# Nanobody substitutions against a putative angiotensin-converting enzyme 2

A phenylalanine on one of the target's helices lay at the heart of this site, among glutamates, a lysine and aliphatic side chains. The target was a putative angiotensin-converting enzyme 2 from Pentapetalae, possibly a single domain of it, and the binder was a 116-residue nanobody, numbered sequentially. All structures and binding effects here are computed estimates that only experiments could confirm.

Target sequence: MGEPSSSSSSSSASYIHMVQHLIEKCLIFHMTKEECMEALSKHANIKPVITSTVWKELEKENKEFFEAYAKSKSKDERMSEEETNQMLQKIISDSSKGSTND

Starting nanobody: EVQLQASGGGLVQAGGSLRLSCAASRSDIVFTTMGWYRQAPGKQRELVASISYGGTTNYPDSVKGRFAISRDNAENTVYLQMNSLKPEDTAVYYCNTKALFYGEFWGQGTQVTVSS

A model of the two together, with the target as the first chain:
Amino acid sequence: MGEPSSSSSSSSASYIHMVQHLIEKCLIFHMTKEECMEALSKHANIKPVITSTVWKELEKENKEFFEAYAKSKSKDERMSEEETNQMLQKIISDSSKGSTND
Amino acid sequence: EVQLQASGGGLVQAGGSLRLSCAASRSDIVFTTMGWYRQAPGKQRELVASISYGGTTNYPDSVKGRFAISRDNAENTVYLQMNSLKPEDTAVYYCNTKALFYGEFWGQGTQVTVSS
Repeated sequence: MGEPSSSSSSSSASYIHMVQHLIEKCLIFHMTKEECMEALSKHANIKPVITSTVWKELEKENKEFFEAYAKSKSKDERMSEEETNQMLQKIISDSSKGSTND
Repeated sequence: EVQLQASGGGLVQAGGSLRLSCAASRSDIVFTTMGWYRQAPGKQRELVASISYGGTTNYPDSVKGRFAISRDNAENTVYLQMNSLKPEDTAVYYCNTKALFYGEFWGQGTQVTVSS
């Protein structure tokens, strides 16, 4: 029961919420939109167009936040690609198991 | 669950100062807006100060120039410096945060009492 279900075939809203959750983690680690698109494509099999679409909707609803976010950069606070991979693998793994109620 | 821990209230004489702080329990959530509200007995809760992620502040006229809000994004903590306090500032002060995906969260409040 810890295996991922085919929830994408049963609920697109659930899939979008997962994408939003992953984007939030990318924001915490100061990733750009492009870095986020690449990371989610590489490590979560999310097509970049989906990530971009969700990101754009978030920008539209939170314009001031994303404007400040784009200006608020610190290389010391940004994760390396290796750290990003580890974080995403953990989140994806936890999502698969956390959705079941053991 | 986001828990907001507010502190710094107390009893102070008119003309005095207090500094409130509020820390969110979660570092894994993005907060877009943080702020302080207050509510005196029998009155509606009112905004005291808000601060955006990028540092844009907003104050009602009743506290403008006397109160200053700031935030620490790394610690998910918001501060309110209250100067030149007046008896009409007496209220329970609540911190409030808005998360990017999780809506709005409120702290339990801290009492501020300004004696004349």

That phenylalanine, target F65, was touched by binder V30 and T32 (CDR1) and Y53 (CDR2). Target E24 met binder V30, F101 and Y102, while target K25 paired with binder D28. Each trial modified the template, meaning the best design so far. All substitutions were in the binder.

## Trial 1: S27V/T56H

Predicted binding was diminished by S27V/T56H. S27 (CDR1) had only grazed target I28, and T56 (CDR2) target E64. The variant could not be placed reliably, and the two effects could not be separated.

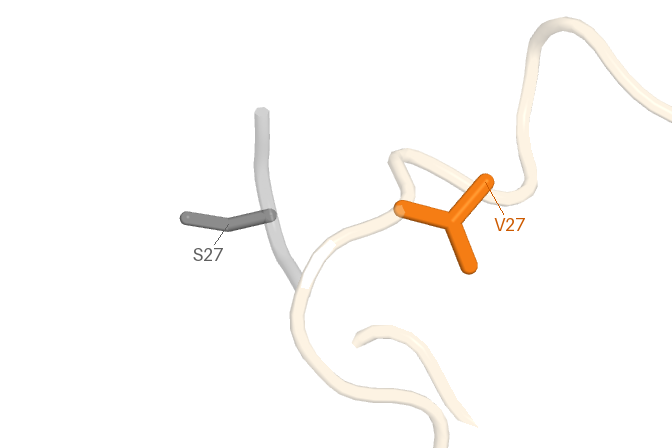
S27V overlaid on the template's pose, with the old side chain gray and the new orange; target residues, blue elsewhere, are too distant to appear. Here and below, any dashes link polar atoms that lie close in one sampled model; a bond that most other predictions lack is treated as absent in the text.

## Trial 2: L100T

The predicted effect of L100T on affinity was detrimental. L100 in CDR3 had rested against target N62, whereas the threonine variant had no dependable binding geometry. A shorter, more polar side chain may have filled this space poorly.

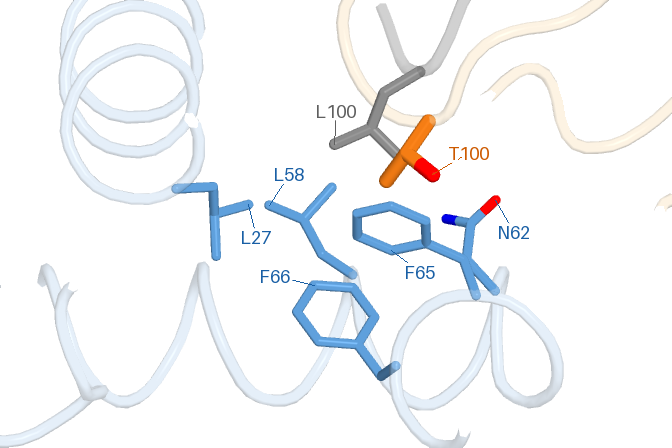
L100T with target L27, L58, N62, F65 and F66.

## Trial 3: D28W

Of the template and the D28W variant, the better predicted binder was the template. D28 had held target K25 through a backbone hydrogen bond and a salt bridge. Tryptophan removed the charge and added bulk, either of which might explain the variant's uncertain placement.

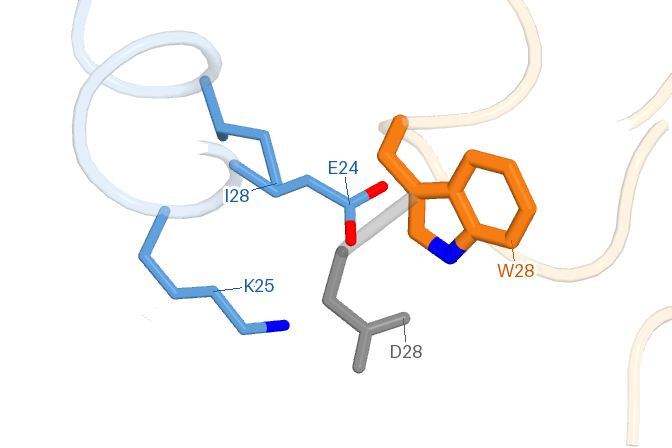
D28W overlaid on the template's pose, with target E24, K25 and I28.

## Trial 4: S27T

S27T lowered predicted binding. Threonine kept serine's hydroxyl and added only a methyl group, yet no reliable complex emerged. Serine's marginal contact with target I28 did not explain this.

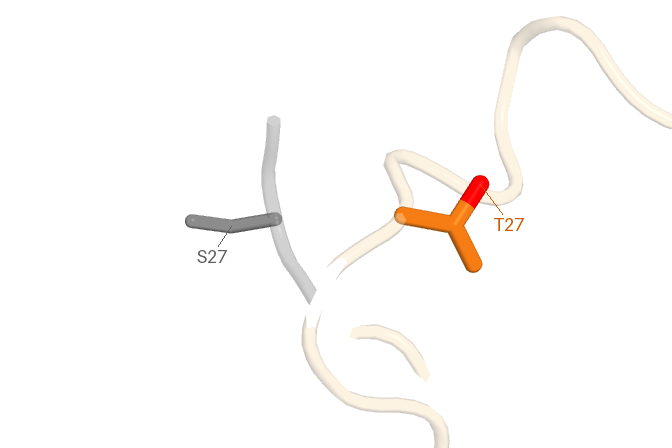
S27T overlaid on the template's pose, with no target residue near enough to draw.

## Trial 5: S27V

On its own, S27V had a detrimental effect on computed affinity, again leaving the pose uncertain. Valine and threonine both branch at the beta carbon, so such branching may have disturbed the shape of CDR1.

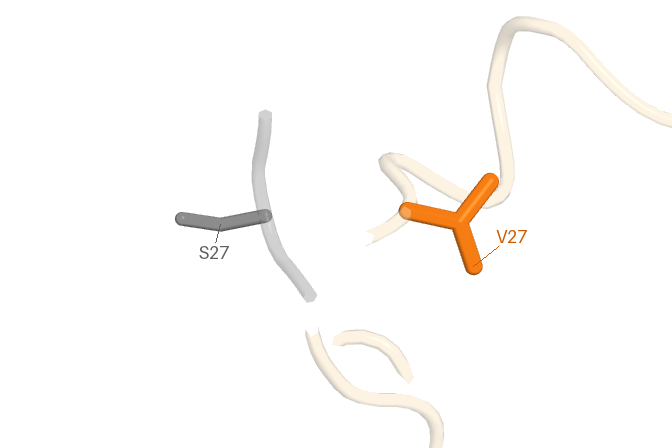
S27V overlaid on the template's pose, with no target residue in range.

## Trial 6: D28F/T56E

Between the template and D28F/T56E, neither was clearly the better predicted binder. Binder F28 lost the salt bridge but kept the backbone hydrogen bond to target K25, and lay against target K25, I28, F29 and I91. Binder E56 brought a negative charge near target E64. New packing may have offset the electrostatic costs, but neither substitution was tried alone, and neither was kept.

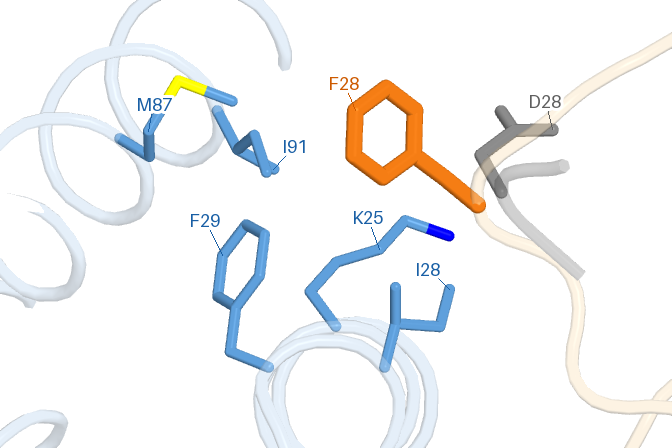
D28F with target K25, I28, F29, M87 and I91.

## Trial 7: Y102H

Y102H enhanced predicted binding and entered the template. Both tyrosine and histidine at this CDR3 position hydrogen-bonded to target E24, so the contacts did not account for the gain. The smaller ring may have made that bond with a better fit.

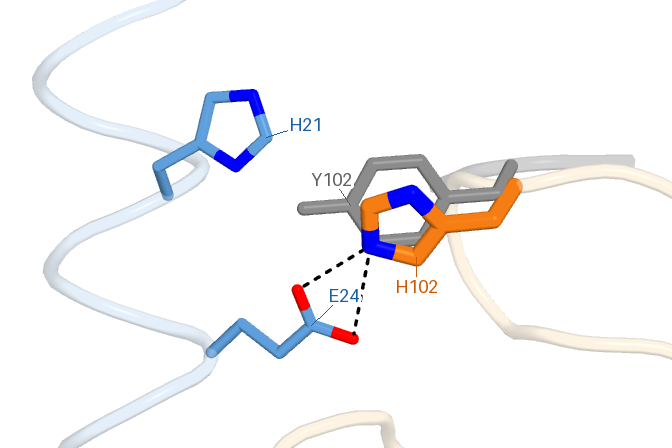
Y102H with target H21 and E24.

## Trial 8: F101L

The expected effect of F101L on affinity was strongly beneficial. F101 in CDR3 had touched target Q20, E24 and L58; leucine kept the first two and exchanged L58 for H21. A smaller, flexible hydrophobic side chain plausibly sat better along this helix. L101 was carried forward with H102.

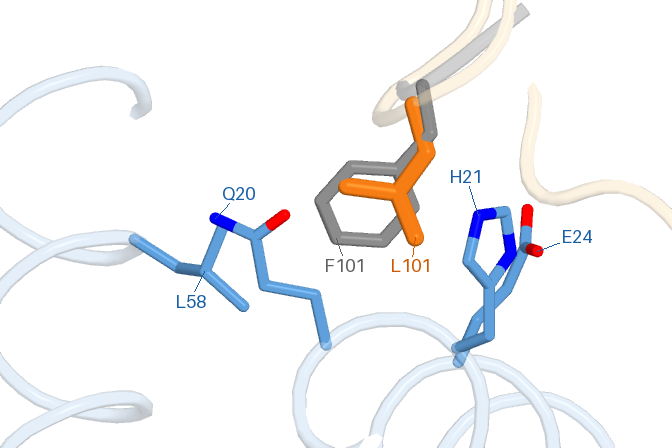
F101L with target Q20, H21, E24 and L58.

## Trial 9: V30Y

Of the template and V30Y, the template was predicted to bind far better. V30 now nestled among target E24, L27, I28 and F65, with a backbone hydrogen bond to E24. Tyrosine was probably too large for this niche, and the variant found no convincing pose.

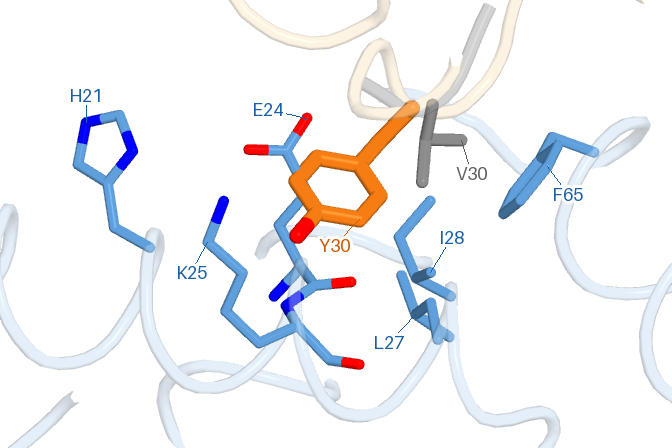
V30Y overlaid on the template's pose, with target H21, E24, K25, L27, I28 and F65.

## Trial 10: I29F/T32H

Modelled binding was greatly diminished by I29F/T32H. Binder I29 had only brushed target E24 and I28, while T32 leaned on target F65. Two new rings may have crowded CDR1, but the pose was unreliable and neither could be singled out.

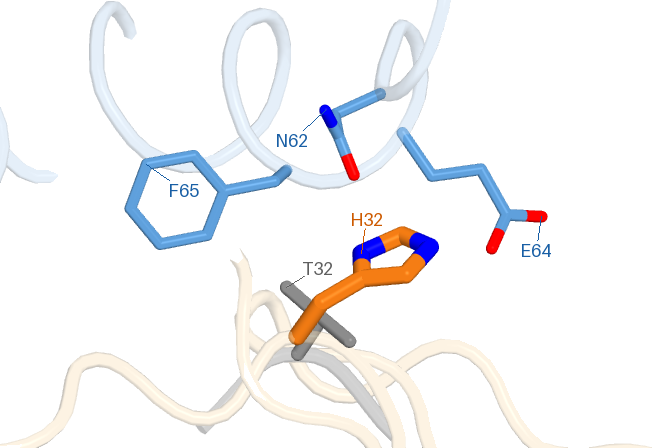
T32H with target N62, E64 and F65.

## Trial 11: L101Y/H102L

The predicted effect of L101Y/H102L on affinity was severely detrimental. It restored an aromatic ring against the target's Q20–E24 stretch and removed the side chain that hydrogen-bonded to E24. Either change could have cost the variant a well-defined pose.

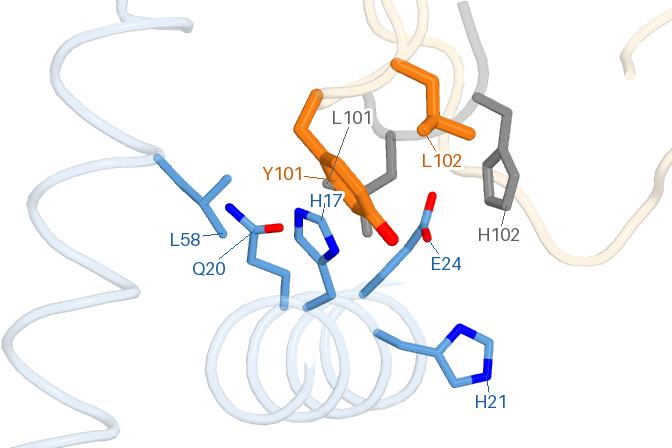
L101Y/H102L with target H17, Q20, H21, E24 and L58.

## Trial 12: V30L

Between the template and V30L, the better predicted binder was the template. Leucine retained valine's backbone hydrogen bond and all its neighbours, but the salt bridge from binder D28 to target K25 disappeared. The extra length may have nudged the loop, consistent with the larger penalty for tyrosine.

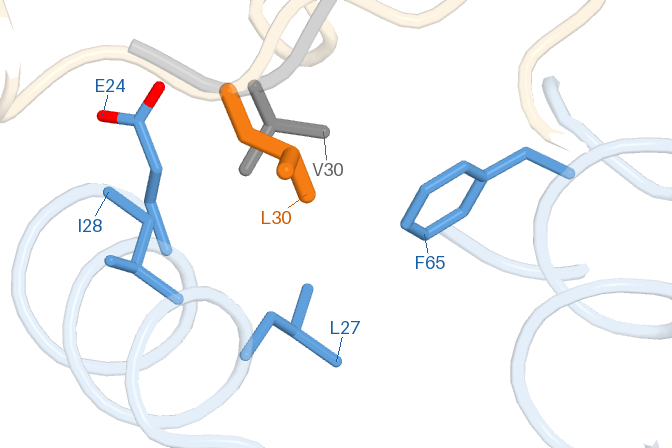
V30L with target E24, L27, I28 and F65.

## Trial 13: L100W

L100W sharply reduced predicted binding. Tryptophan kept leucine's contact with target N62 and also reached target L27, L58 and F66, so the added contacts did not explain the result. Accommodating the indole may have strained CDR3; with threonine also unfavorable, leucine's intermediate size seemed to suit this spot.

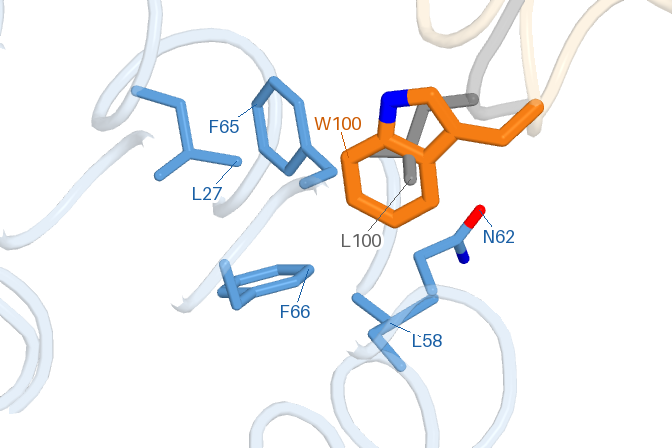
L100W with target L27, L58, N62, F65 and F66.

## Trial 14: Y53L

The effect of Y53L on computed affinity was strongly detrimental. In the template, Y53 spread across target F65, A68 and Y69, whereas the leucine variant could not be positioned with confidence. This largely aromatic surface probably needed a broad, flat ring.

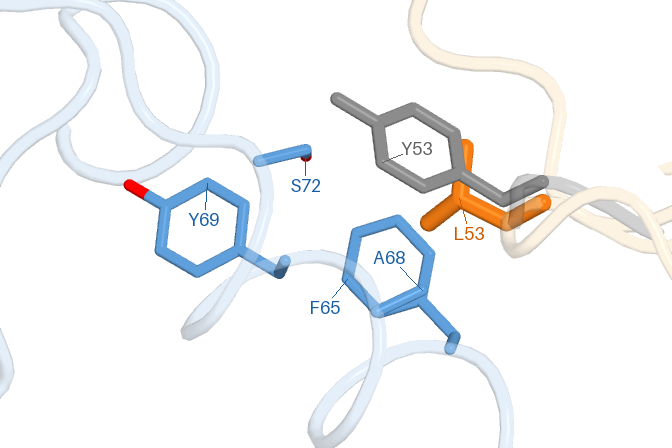
Y53L overlaid on the template's pose, with target F65, A68, Y69 and S72.

## Trial 15: T56A

Neither the template nor T56A was clearly the better predicted binder. T56 by now hydrogen-bonded to target E64, while alanine made no lasting contact. That peripheral bond apparently contributed little, perhaps because water could replace it. The template kept T56.

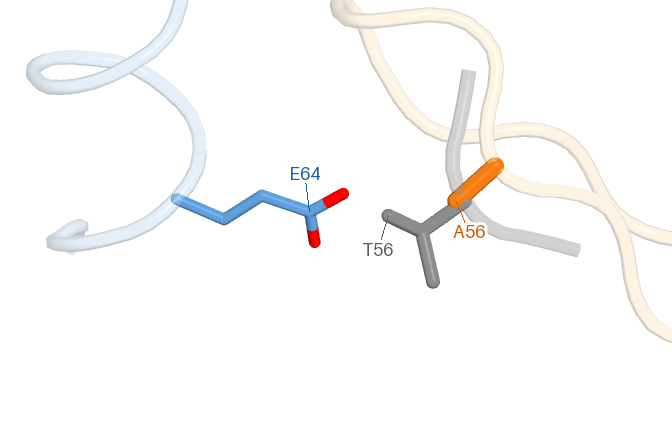
T56A with target E64.

## Trial 16: Y53Q/L100V

Predicted binding was much diminished by Y53Q/L100V, with no trustworthy pose. The pair removed the ring from target F65, A68 and Y69 and shortened the side chain beside target N62. This agreed with earlier losses at both positions, though each one's share was unknown.

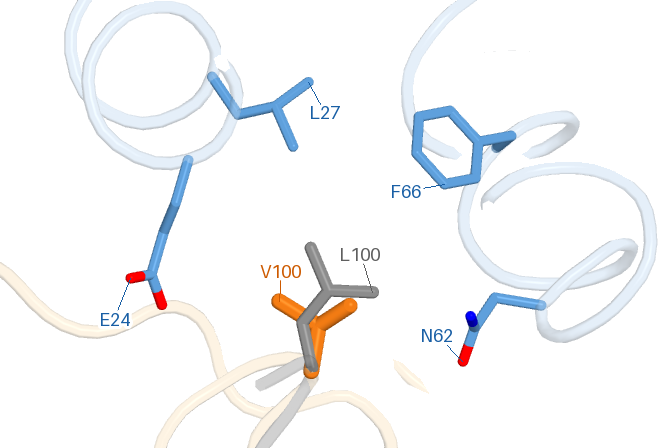
L100V overlaid on the template's pose, with target E24, L27, N62 and F66.

## Trial 17: T32I/A99S

The expected effect of T32I/A99S on affinity was beneficial, and both substitutions were kept. Isoleucine, like threonine, lay against target F65, while position 99 in CDR3 made no persistent target contact before or after. A more hydrophobic partner for F65 was a plausible cause, but an indirect effect of serine could not be excluded.

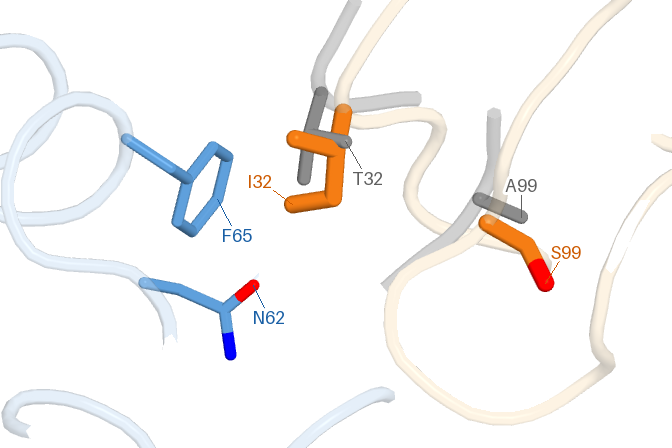
T32I/A99S with target N62 and F65.

## The resulting design

The best design carried T32I/A99S/F101L/Y102H. It had a confidently modelled interface and was predicted to bind far better than the starting nanobody.

Final sequence: EVQLQASGGGLVQAGGSLRLSCAASRSDIVFITMGWYRQAPGKQRELVASISYGGTTNYPDSVKGRFAISRDNAENTVYLQMNSLKPEDTAVYYCNTKSLLHGEFWGQGTQVTVSS

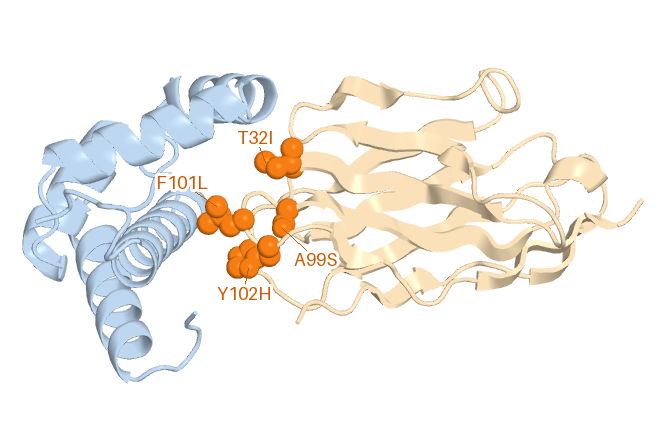
The final complex, with the target pale blue, the binder pale orange and the substituted side chains as orange spheres.

## What the target wants from a binder

Around target F65, the predictions favored compact valine at binder position 30, tyrosine at 53, and isoleucine at 32, the last tested only alongside S99. In CDR3 they favored leucine at 100 beside target N62, leucine at 101 along target Q20, H21 and E24, and histidine at 102 to hydrogen-bond to E24.

The best design also kept binder D28 paired with target K25 and binder S52 hydrogen-bonded to target E64, although S52 was never varied. Position 56 tolerated alanine, and F28 was tolerated together with E56.

The predictions disfavored beta-branching at binder position 27, tryptophan at 28, larger side chains at 30, loss of the ring at 53, and either shrinking or enlarging leucine 100. Overall they favored a close fit over added bulk, even when bulk reached more of the target.